The target is the bacillithiol system redox-active protein YtxJ, from unclassified Bacteroidota.

Target sequence: MADPSDIQNLASDSDLDAALDASREQDVVLYKHSSTCPISARAQDEMKALAGNGGPPIYEVVVQHARDVSDEIEDEFGIRHETPQAILVRDGEATFDTSHDDVTEENVRSHLSDG

Starting minibinder sequence: SNYRVLAEVEESEEDKGKKAVVLRLLKGNEIVLRVEFSPPDGYDNFKEKEDEFIEAGKEFIRYQLKQNGLFSDKFLNELVSKFIKVAKENSPFR

Structure prediction before any mutation:
Amino acid sequence: MADPSDIQNLASDSDLDAALDASREQDVVLYKHSSTCPISARAQDEMKALAGNGGPPIYEVVVQHARDVSDEIEDEFGIRHETPQAILVRDGEATFDTSHDDVTEENVRSHLSDG
Amino acid sequence: SNYRVLAEVEESEEDKGKKAVVLRLLKGNEIVLRVEFSPPDGYDNFKEKEDEFIEAGKEFIRYQLKQNGLFSDKFLNELVSKFIKVAKENSPFR
């Protein structure tokens, strides 16, 4: 069973594939995190809060650890790479993206389907 | 005791080809804390958002000190002071 905070790490292409498969059942968030960026640290706290407050599954890629996965996300959706960045995905398609100081629990939650 | 704080802009060990502010806390010759700071990727208007970056950096430094069992107001204040100085002098690391 996943941790109640429920941020799962994306370390490989197969992890990304699993997240996209999960998006066919419900909204999921792909979250790009930079371990050297203070703005990313704040955004990570926001994503932890979202996950802990009944938000969708959140899949985190730490760019420094899995640059190939981060690049694949950019290639898959055609959304310019930024950090921090949250991308809301449904049925394998990006429906909303936000970056930097706008990566907040409130902004992501307000764009969830059936909300 | 013999603690020192160093701050420099150098090439990131975590992100090759990218510059970072690197803070080091040393005890004698031993690095007991090393933290890199980079501007956000895709941050087009860094000058307008500099204050937010600095505030986030202060929070991150506090977090790193606590996670490594090194928290003290002295270490926090000195690391934050050097971070602010270097970040402002080298904004936006370009």

All structures and binding outcomes described here are computed predictions, and none has been measured.

## Round 1: Asp41Asn and Lys49Arg

The binder receives Asp41Asn in a loop and Lys49Arg in its first helix. Asp41 lies against target His81, Glu82 and Thr83, hydrogen bonding to His81 and making backbone hydrogen bonds with target Thr83 and His100. Lys49 only grazes target Asp101.

Set against the starting design, which is the first incumbent, the variant is predicted to be the inferior binder and is dropped. It cannot be placed reliably on the target. Losing the charge of the well-connected aspartate is a plausible cause, although the two replacements are not separated.

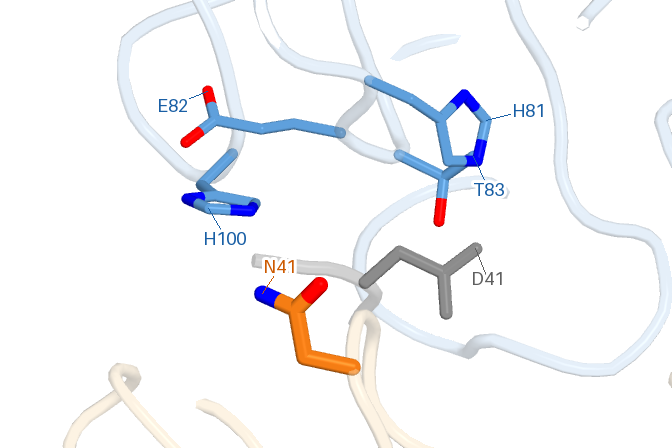
Asp41Asn laid onto the earlier design's pose, with the old side chain gray, the new one orange, and target His81, Glu82, Thr83 and His100 blue. These views use one predicted model apiece and draw its polar contacts as dashes; a bond that most other predictions lack is treated as absent in the text.

## Round 2: Tyr63Lys and Phe71Tyr

Tyr63Lys falls in the binder's first helix and Phe71Tyr in a loop. Neither original residue holds a steady contact with the target.

The short version of the prediction for this pair: likely better binding, and it becomes the incumbent. Lys63 forms a salt bridge with target Asp45, while Tyr71 remains unengaged. The new charge pair is the more evident explanation, though a contribution from Tyr71 cannot be excluded.

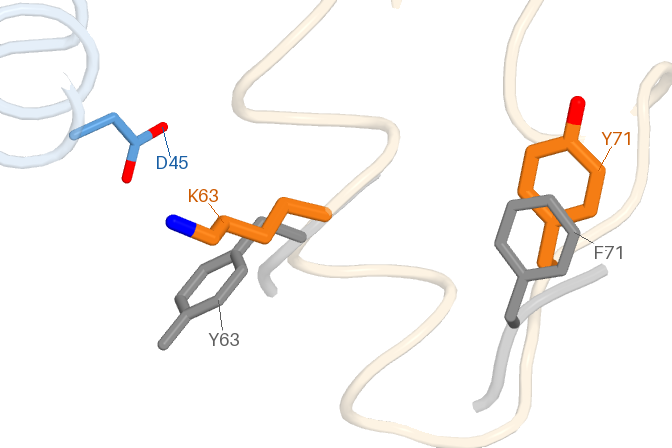
Tyr63Lys and Phe71Tyr, shown with target Asp45.

## Round 3: Phe37Arg

Phe37Arg alters the binder's third strand, where the phenylalanine rests against target Pro38.

As a variant of the incumbent, it is predicted to be a far weaker binder and is rejected. No dependable bound arrangement emerges. A proline ring offers a nonpolar surface, which probably cannot repay the cost of stripping water from a charged arginine.

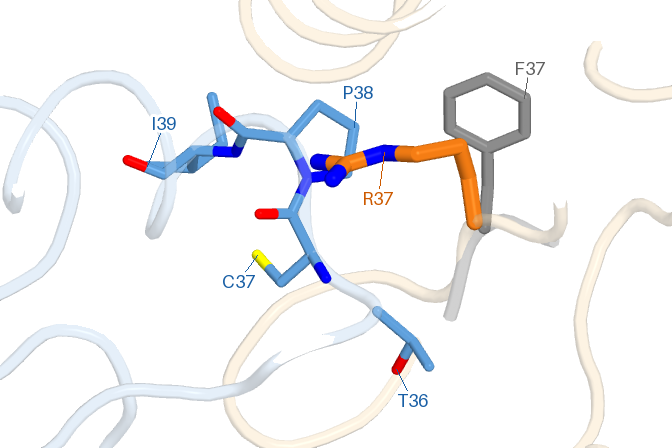
Phe37Arg laid onto the earlier design's pose, with target Thr36, Cys37, Pro38 and Ile39.

## Round 4: Glu36Ser

On the same binder strand, Glu36Ser shortens a side chain that leans on target Thr36.

The variant is predicted to bind less tightly than the incumbent, so Glu36 stays. Serine scarcely reaches the threonine, although binder Asp15 gains a hydrogen bond to it. The longer glutamate may supply packing that this bond does not make up for.

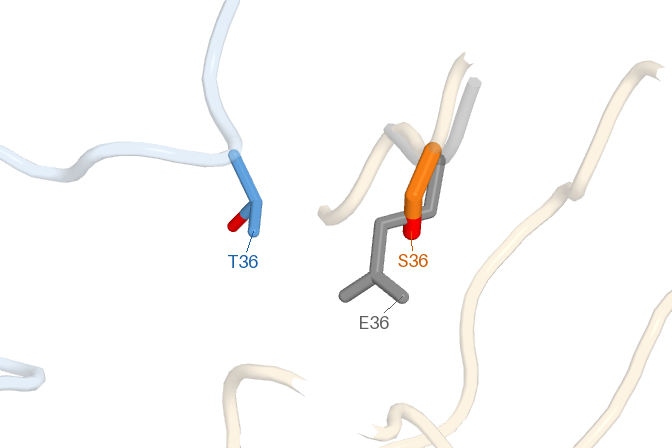
Glu36Ser beside target Thr36.

## Round 5: Ala56Leu

Ala56Leu enlarges a residue of the binder's first helix that nestles among target Pro38, Ile39 and Arg42.

The variant is expected to bind less avidly than the incumbent and is set aside. Leucine keeps contact with Ile39 and Arg42 but loses Pro38. Binder Glu59 loses its salt bridge to target Arg42, and at target Asp101 a hydrogen bond from binder Tyr43 gives way to a salt bridge from binder Lys49. The added bulk seems to disturb how the helix sits.

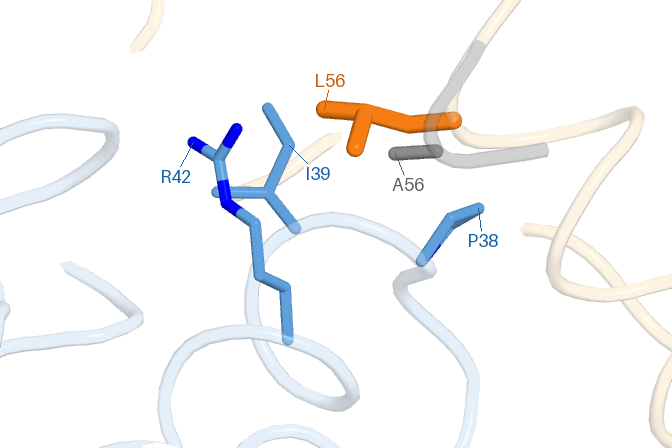
Ala56Leu with target Pro38, Ile39 and Arg42.

## Round 6: Phe37Met

Phe37Met exchanges the binder's aromatic ring beside target Pro38 for a flexible, sulfur-containing chain.

Compared with the incumbent, its computed binding is far superior, and the replacement is carried forward. Met37 touches the same proline, so the contacts alone do not explain so large a gain. Unlike arginine, methionine keeps the site nonpolar, and it may adapt to the available space better than a rigid ring.

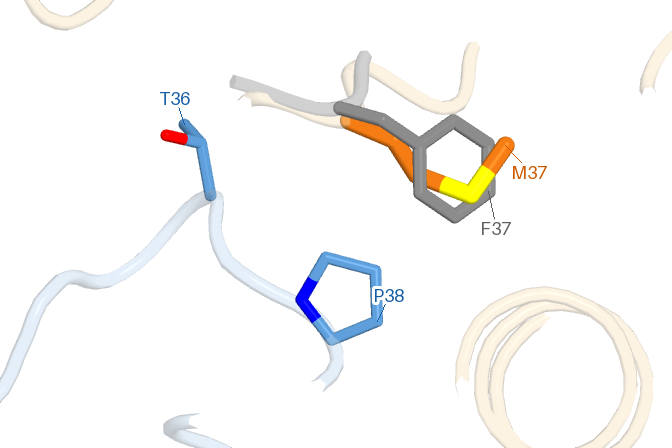
Phe37Met with target Thr36 and Pro38.

## Round 7: Glu14Leu and Phe53Leu

Glu14Leu changes a binder loop residue lying against target Thr36. Phe53Leu changes a first-helix residue in contact with target Pro38.

In brief: about no change in predicted binding, and the incumbent stands. Leu14 still meets Thr36, while Leu53 shifts to target Ile39. Binder Phe60 gains contact with target Thr36, but binder Met37 leaves Pro38 and binder Glu52 loses a salt bridge to target Arg42. These gains and losses may roughly cancel.

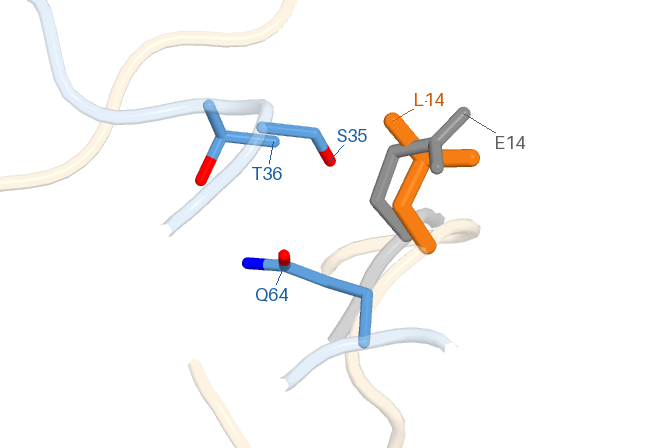
Glu14Leu with target Ser35, Thr36 and Gln64.

## Round 8: Glu48Asp and Leu79Met

Glu48Asp lies in the binder's first helix and Leu79Met in its second. Neither original residue touches the target consistently.

This variant is expected to be a stronger binder than the incumbent and takes its place. The new residues make no steady target contact either, but the interface shifts. Binder Asp15 gains a hydrogen bond to target Gln64, and binder Lys49 settles against target His100 and hydrogen bonds to it. Binder Tyr43 releases target His100 and Asp101, and binder Glu52 loses its salt bridge to target Arg42. The benefit appears indirect and cannot be assigned to either replacement.

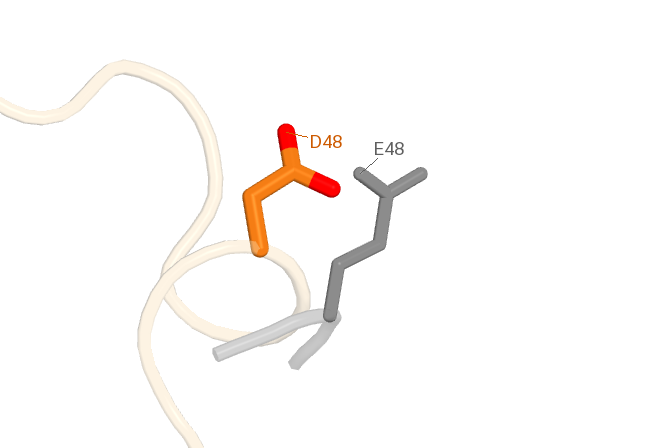
Glu48Asp, with no target residue near enough to be drawn.

## Round 9: Asp44Glu

Asp44Glu lengthens a binder loop residue that forms a salt bridge with target Arg80.

As modelled, the variant should hold the target less tightly than the incumbent and is not kept. Despite its identical charge, Glu44 finds no steady partner. Binder Tyr43 replaces binder Lys49 against target His100, and binder Glu52 loses touch with target Ile39. The salt bridge apparently depends on reach as well as charge.

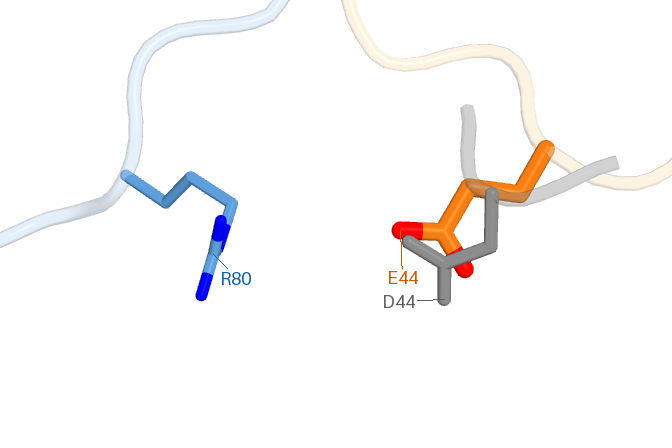
Asp44Glu with target Arg80.

## Round 10: Ala56Met and Glu59Lys

Ala56Met and Glu59Lys both alter the binder's first helix. Ala56 fits against target Pro38, Ile39 and Arg42, while Glu59 lies along that arginine and pairs with its charge.

The variant is predicted to bind far less avidly than the incumbent and is discarded. Met56 retains alanine's partners, but Lys59 has none, and binder Asp15 loses its hydrogen bond to target Gln64 while binder Lys49 leaves target His100. Repulsion between lysine and Arg42 is a reasonable inference, with crowding at position 56 possibly adding to it.

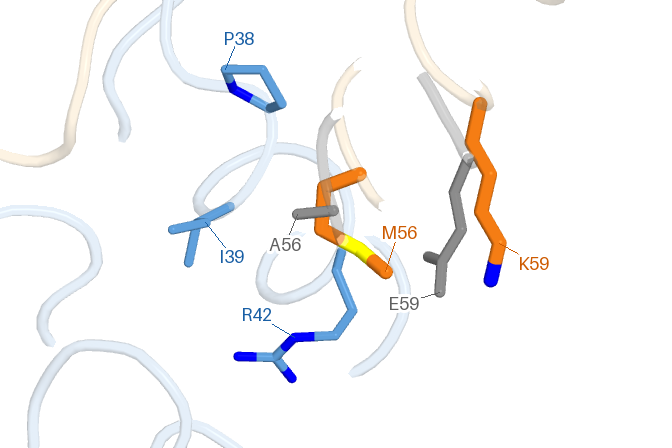
Ala56Met and Glu59Lys with target Pro38, Ile39 and Arg42.

## Round 11: Pro40His and Gly57Met

Pro40His replaces a binder loop proline seated against target Cys37, Ile39 and His100. Gly57Met adds a side chain where the first helix just brushes target Pro38.

Set against the incumbent, the pair gives far inferior predicted binding and is abandoned. No trustworthy complex is obtained. Both replacements add bulk close to the target, and the first also removes proline's restraint on the loop, so either could be responsible.

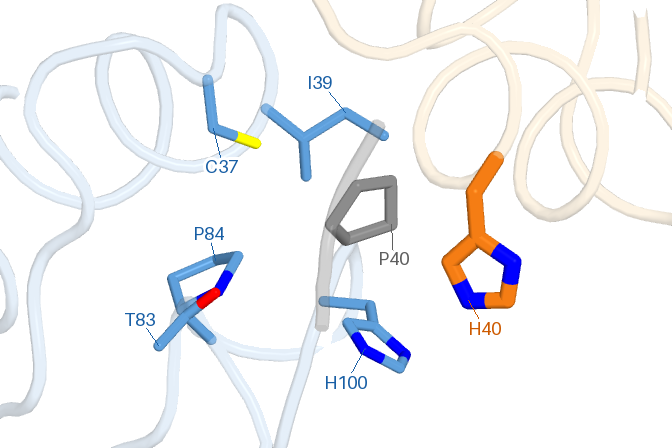
Pro40His laid onto the earlier design's pose, with target Cys37, Ile39, Thr83, Pro84 and His100.

## Round 12: Ser38Lys and Asp41Asn

Ser38Lys and Asp41Asn share a binder loop. Ser38 sits against target Thr36, held by a backbone-to-backbone hydrogen bond and further hydrogen bonding. Asp41 engages target His81, Glu82, Thr83 and His100.

The short version: much worse predicted binding, so the incumbent remains. The variant's position on the target is uncertain. Asp41Asn has now appeared in two unfavorable pairs, though never alone, and a long lysine may also fit poorly where serine approaches so closely.

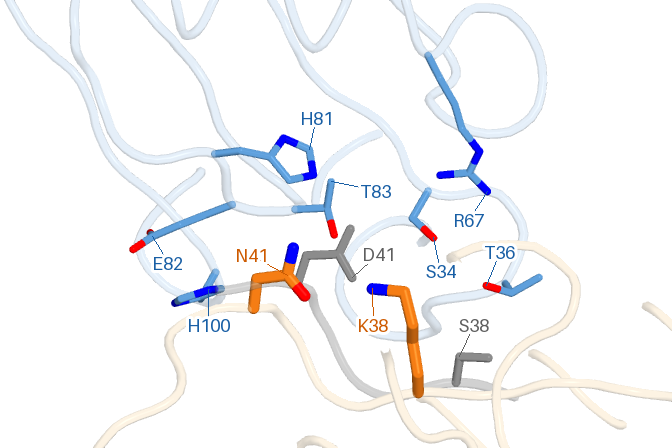
Asp41Asn and Ser38Lys with target residues including Thr36, His81, Glu82, Thr83 and His100.

## Round 13: Asp41Lys

Asp41Lys, made alone, reverses the charge of the binder residue that hydrogen bonds to target His81 and lies against target Glu82 and Thr83.

As a variant of the incumbent, it is modelled as a far weaker binder and is rejected. Lys41 preserves the backbone hydrogen bonds and still touches His81, but loses the hydrogen bond to it and the packing against Glu82 and Thr83. Among other shifts, binder Asp15 leaves target Gln64, while binder Tyr43 and Lys49 gain bonds to target Asp101. Since the backbone bonds survive, the short acidic side chain itself seems to be what this site needs.

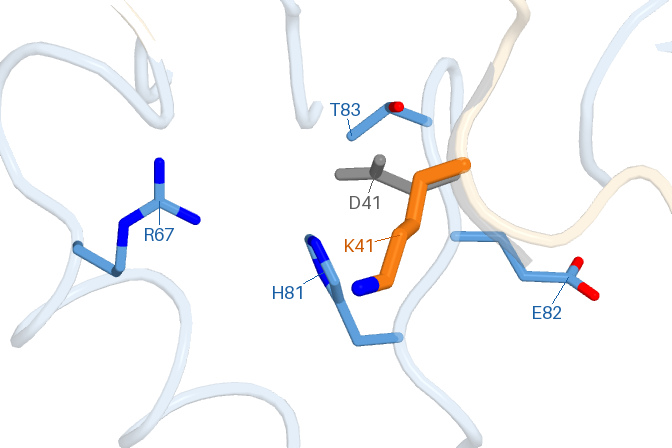
Asp41Lys with target Arg67, His81, Glu82 and Thr83.

## Round 14: Asp15Gln

Asp15Gln neutralizes a binder loop residue that touches and hydrogen bonds to target Gln64 and forms a salt bridge with target Arg67.

The variant is expected to bind about as well as the incumbent, which is retained. Gln15 stays against Gln64 but makes neither polar interaction. These bonds may be worth little overall, as often happens where water competes for the same groups.

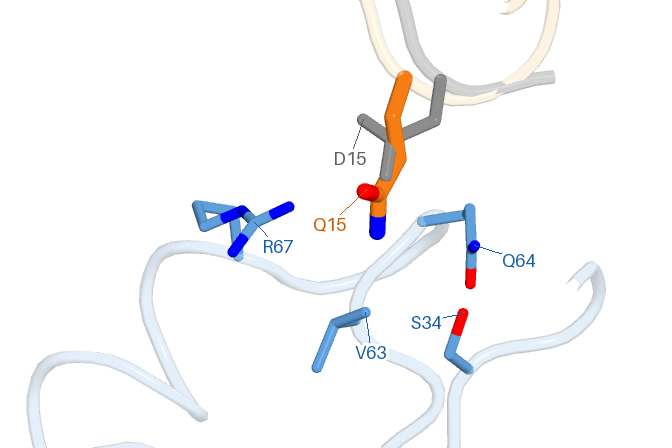
Asp15Gln with target Ser34, Val63, Gln64 and Arg67.

## Round 15: Tyr43Trp

Tyr43Trp enlarges an aromatic residue in a binder loop. In the incumbent, the tyrosine makes only glancing contact with target Arg80.

The variant is predicted to bind much less avidly, and Tyr43 stays. No bound arrangement can be assigned with confidence, and the slight original contact does not explain the loss. Perhaps the larger indole distorts the loop that carries binder Asp41 and Asp44.

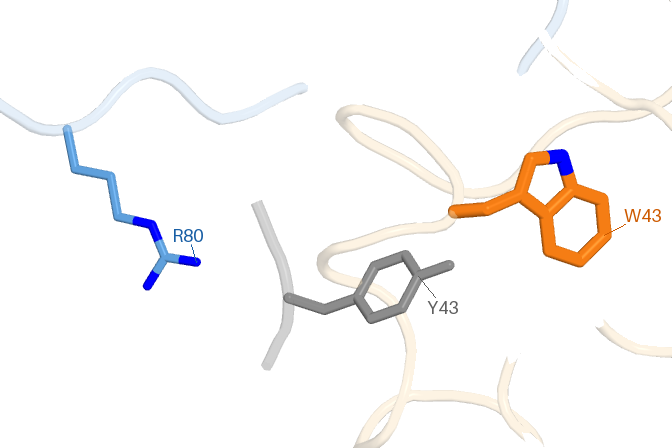
Tyr43Trp laid onto the earlier design's pose, with target Arg80.

## Round 16: Glu14Tyr and Asp15Leu

Glu14Tyr and Asp15Leu remove neighboring acids from a binder loop. Glu14 hydrogen bonds to target Ser35 and touches target Thr36, while Asp15 bonds with target Gln64 and Arg67.

Placed beside the incumbent, the variant is about indistinguishable in predicted binding and is not adopted. Tyr14 and Leu15 keep contact with Thr36 and Gln64, respectively, without the polar bonds. Binder Lys49 trades its hydrogen bond to target His100 for a salt bridge with target Asp101. Simple surface contact appears sufficient for this loop.

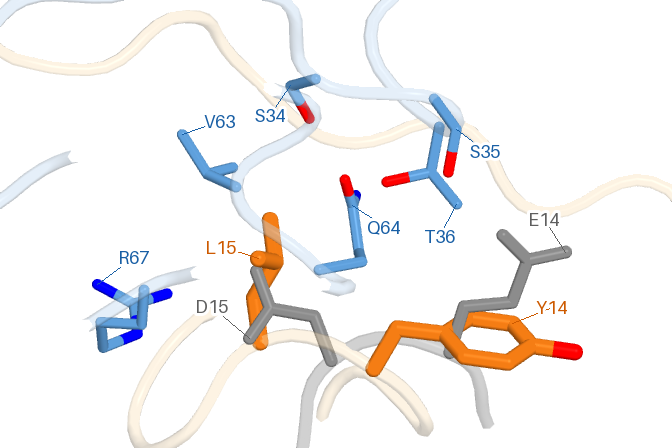
Asp15Leu and Glu14Tyr with target residues including Ser35, Thr36, Gln64 and Arg67.

## Round 17: Glu55Leu and Lys63Leu

Glu55Leu and Lys63Leu remove charges from the binder's first helix. Glu55 only skims target Arg42, whereas Lys63 forms the salt bridge with target Asp45.

In short: worse computed binding, and neither replacement is kept. Leu55 remains marginal, Leu63 has no steady partner, and binder Glu59 loses both its packing and its salt bridge with Arg42. The lost charge pairs probably account for the decline, in keeping with round 2, although neither round isolates position 63.

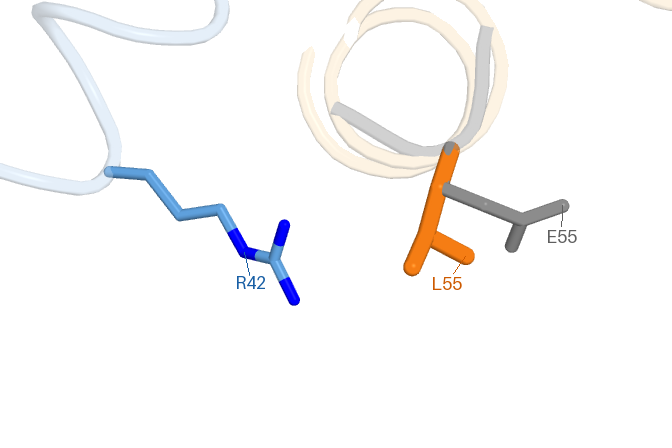
Glu55Leu with target Arg42.

## Round 18: Gly42Ala

Gly42Ala adds a methyl group to a binder loop residue that lightly contacts target Arg80, His81, Glu82 and His100.

The variant is predicted to be a far weaker binder than the incumbent and is rejected. Ala42 presses against Glu82, while binder Lys49 loses target His100 and binder Glu52 loses target Ile39. Glycine may allow a backbone conformation or a closeness of approach that even alanine prevents.

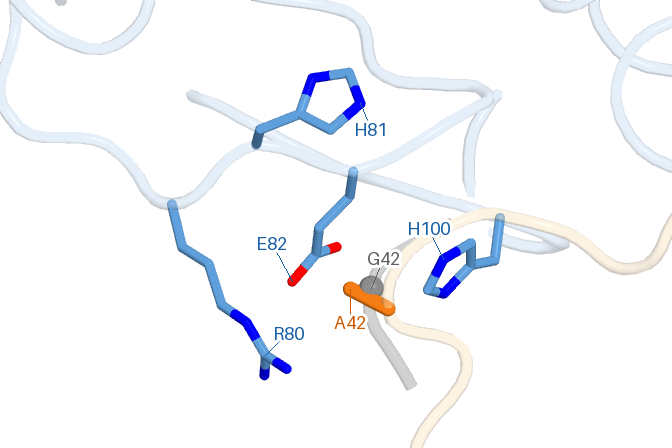
Gly42Ala with target Arg80, His81, Glu82 and His100.

## What the predictions favor

The best design overall is the incumbent from round 8, which carries Phe37Met, Glu48Asp, Tyr63Lys, Phe71Tyr and Leu79Met. It is predicted to bind far better than the starting design, and its interface is modelled with confidence.

Final sequence: SNYRVLAEVEESEEDKGKKAVVLRLLKGNEIVLRVEMSPPDGYDNFKDKEDEFIEAGKEFIRKQLKQNGLYSDKFLNEMVSKFIKVAKENSPFR

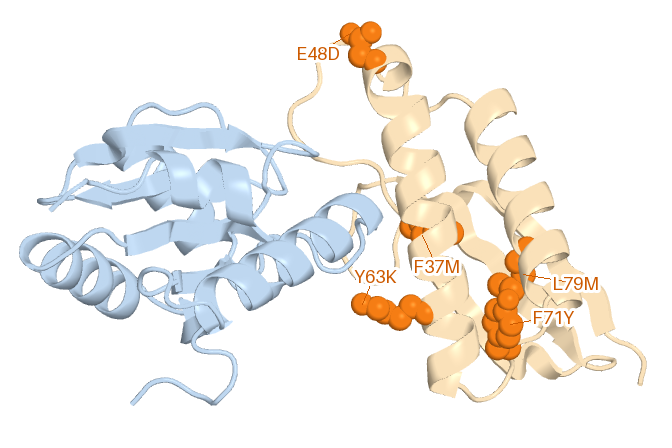
The whole final complex, with the target pale blue, the binder pale orange, and side chains that differ from the start as orange spheres.

The predictions favor a closely fitted nonpolar surface around target Pro38 and Ile39, supplied by binder Met37, Pro40, Phe53, Ala56 and Phe60. Methionine at position 37 gives the only large gain traceable to a single replacement, whereas arginine there is strongly disfavored. Position 56 appears best kept small.

They also favor leaving the binder loop from Ser38 to Asp44 intact. It offers a small hydrogen-bonding residue at 38 for target Thr36, aspartate at 41 for target His81 through Thr83, glycine at 42, tyrosine rather than tryptophan at 43, and aspartate rather than glutamate at 44 for target Arg80. Every variant that alters this loop is predicted to bind worse, although positions 38 and 40 are changed only alongside others.

Along the binder's first helix, complementary charges are preferred, with Glu59 facing target Arg42 and Lys63 facing target Asp45, on the evidence of paired replacements. Binder positions 14 and 15 tolerate quite different side chains despite their polar contacts. The changes to avoid, by these predictions, are added bulk at close approaches, charge in the nonpolar patch, and removal or reversal of the charges at binder positions 41, 59 and 63.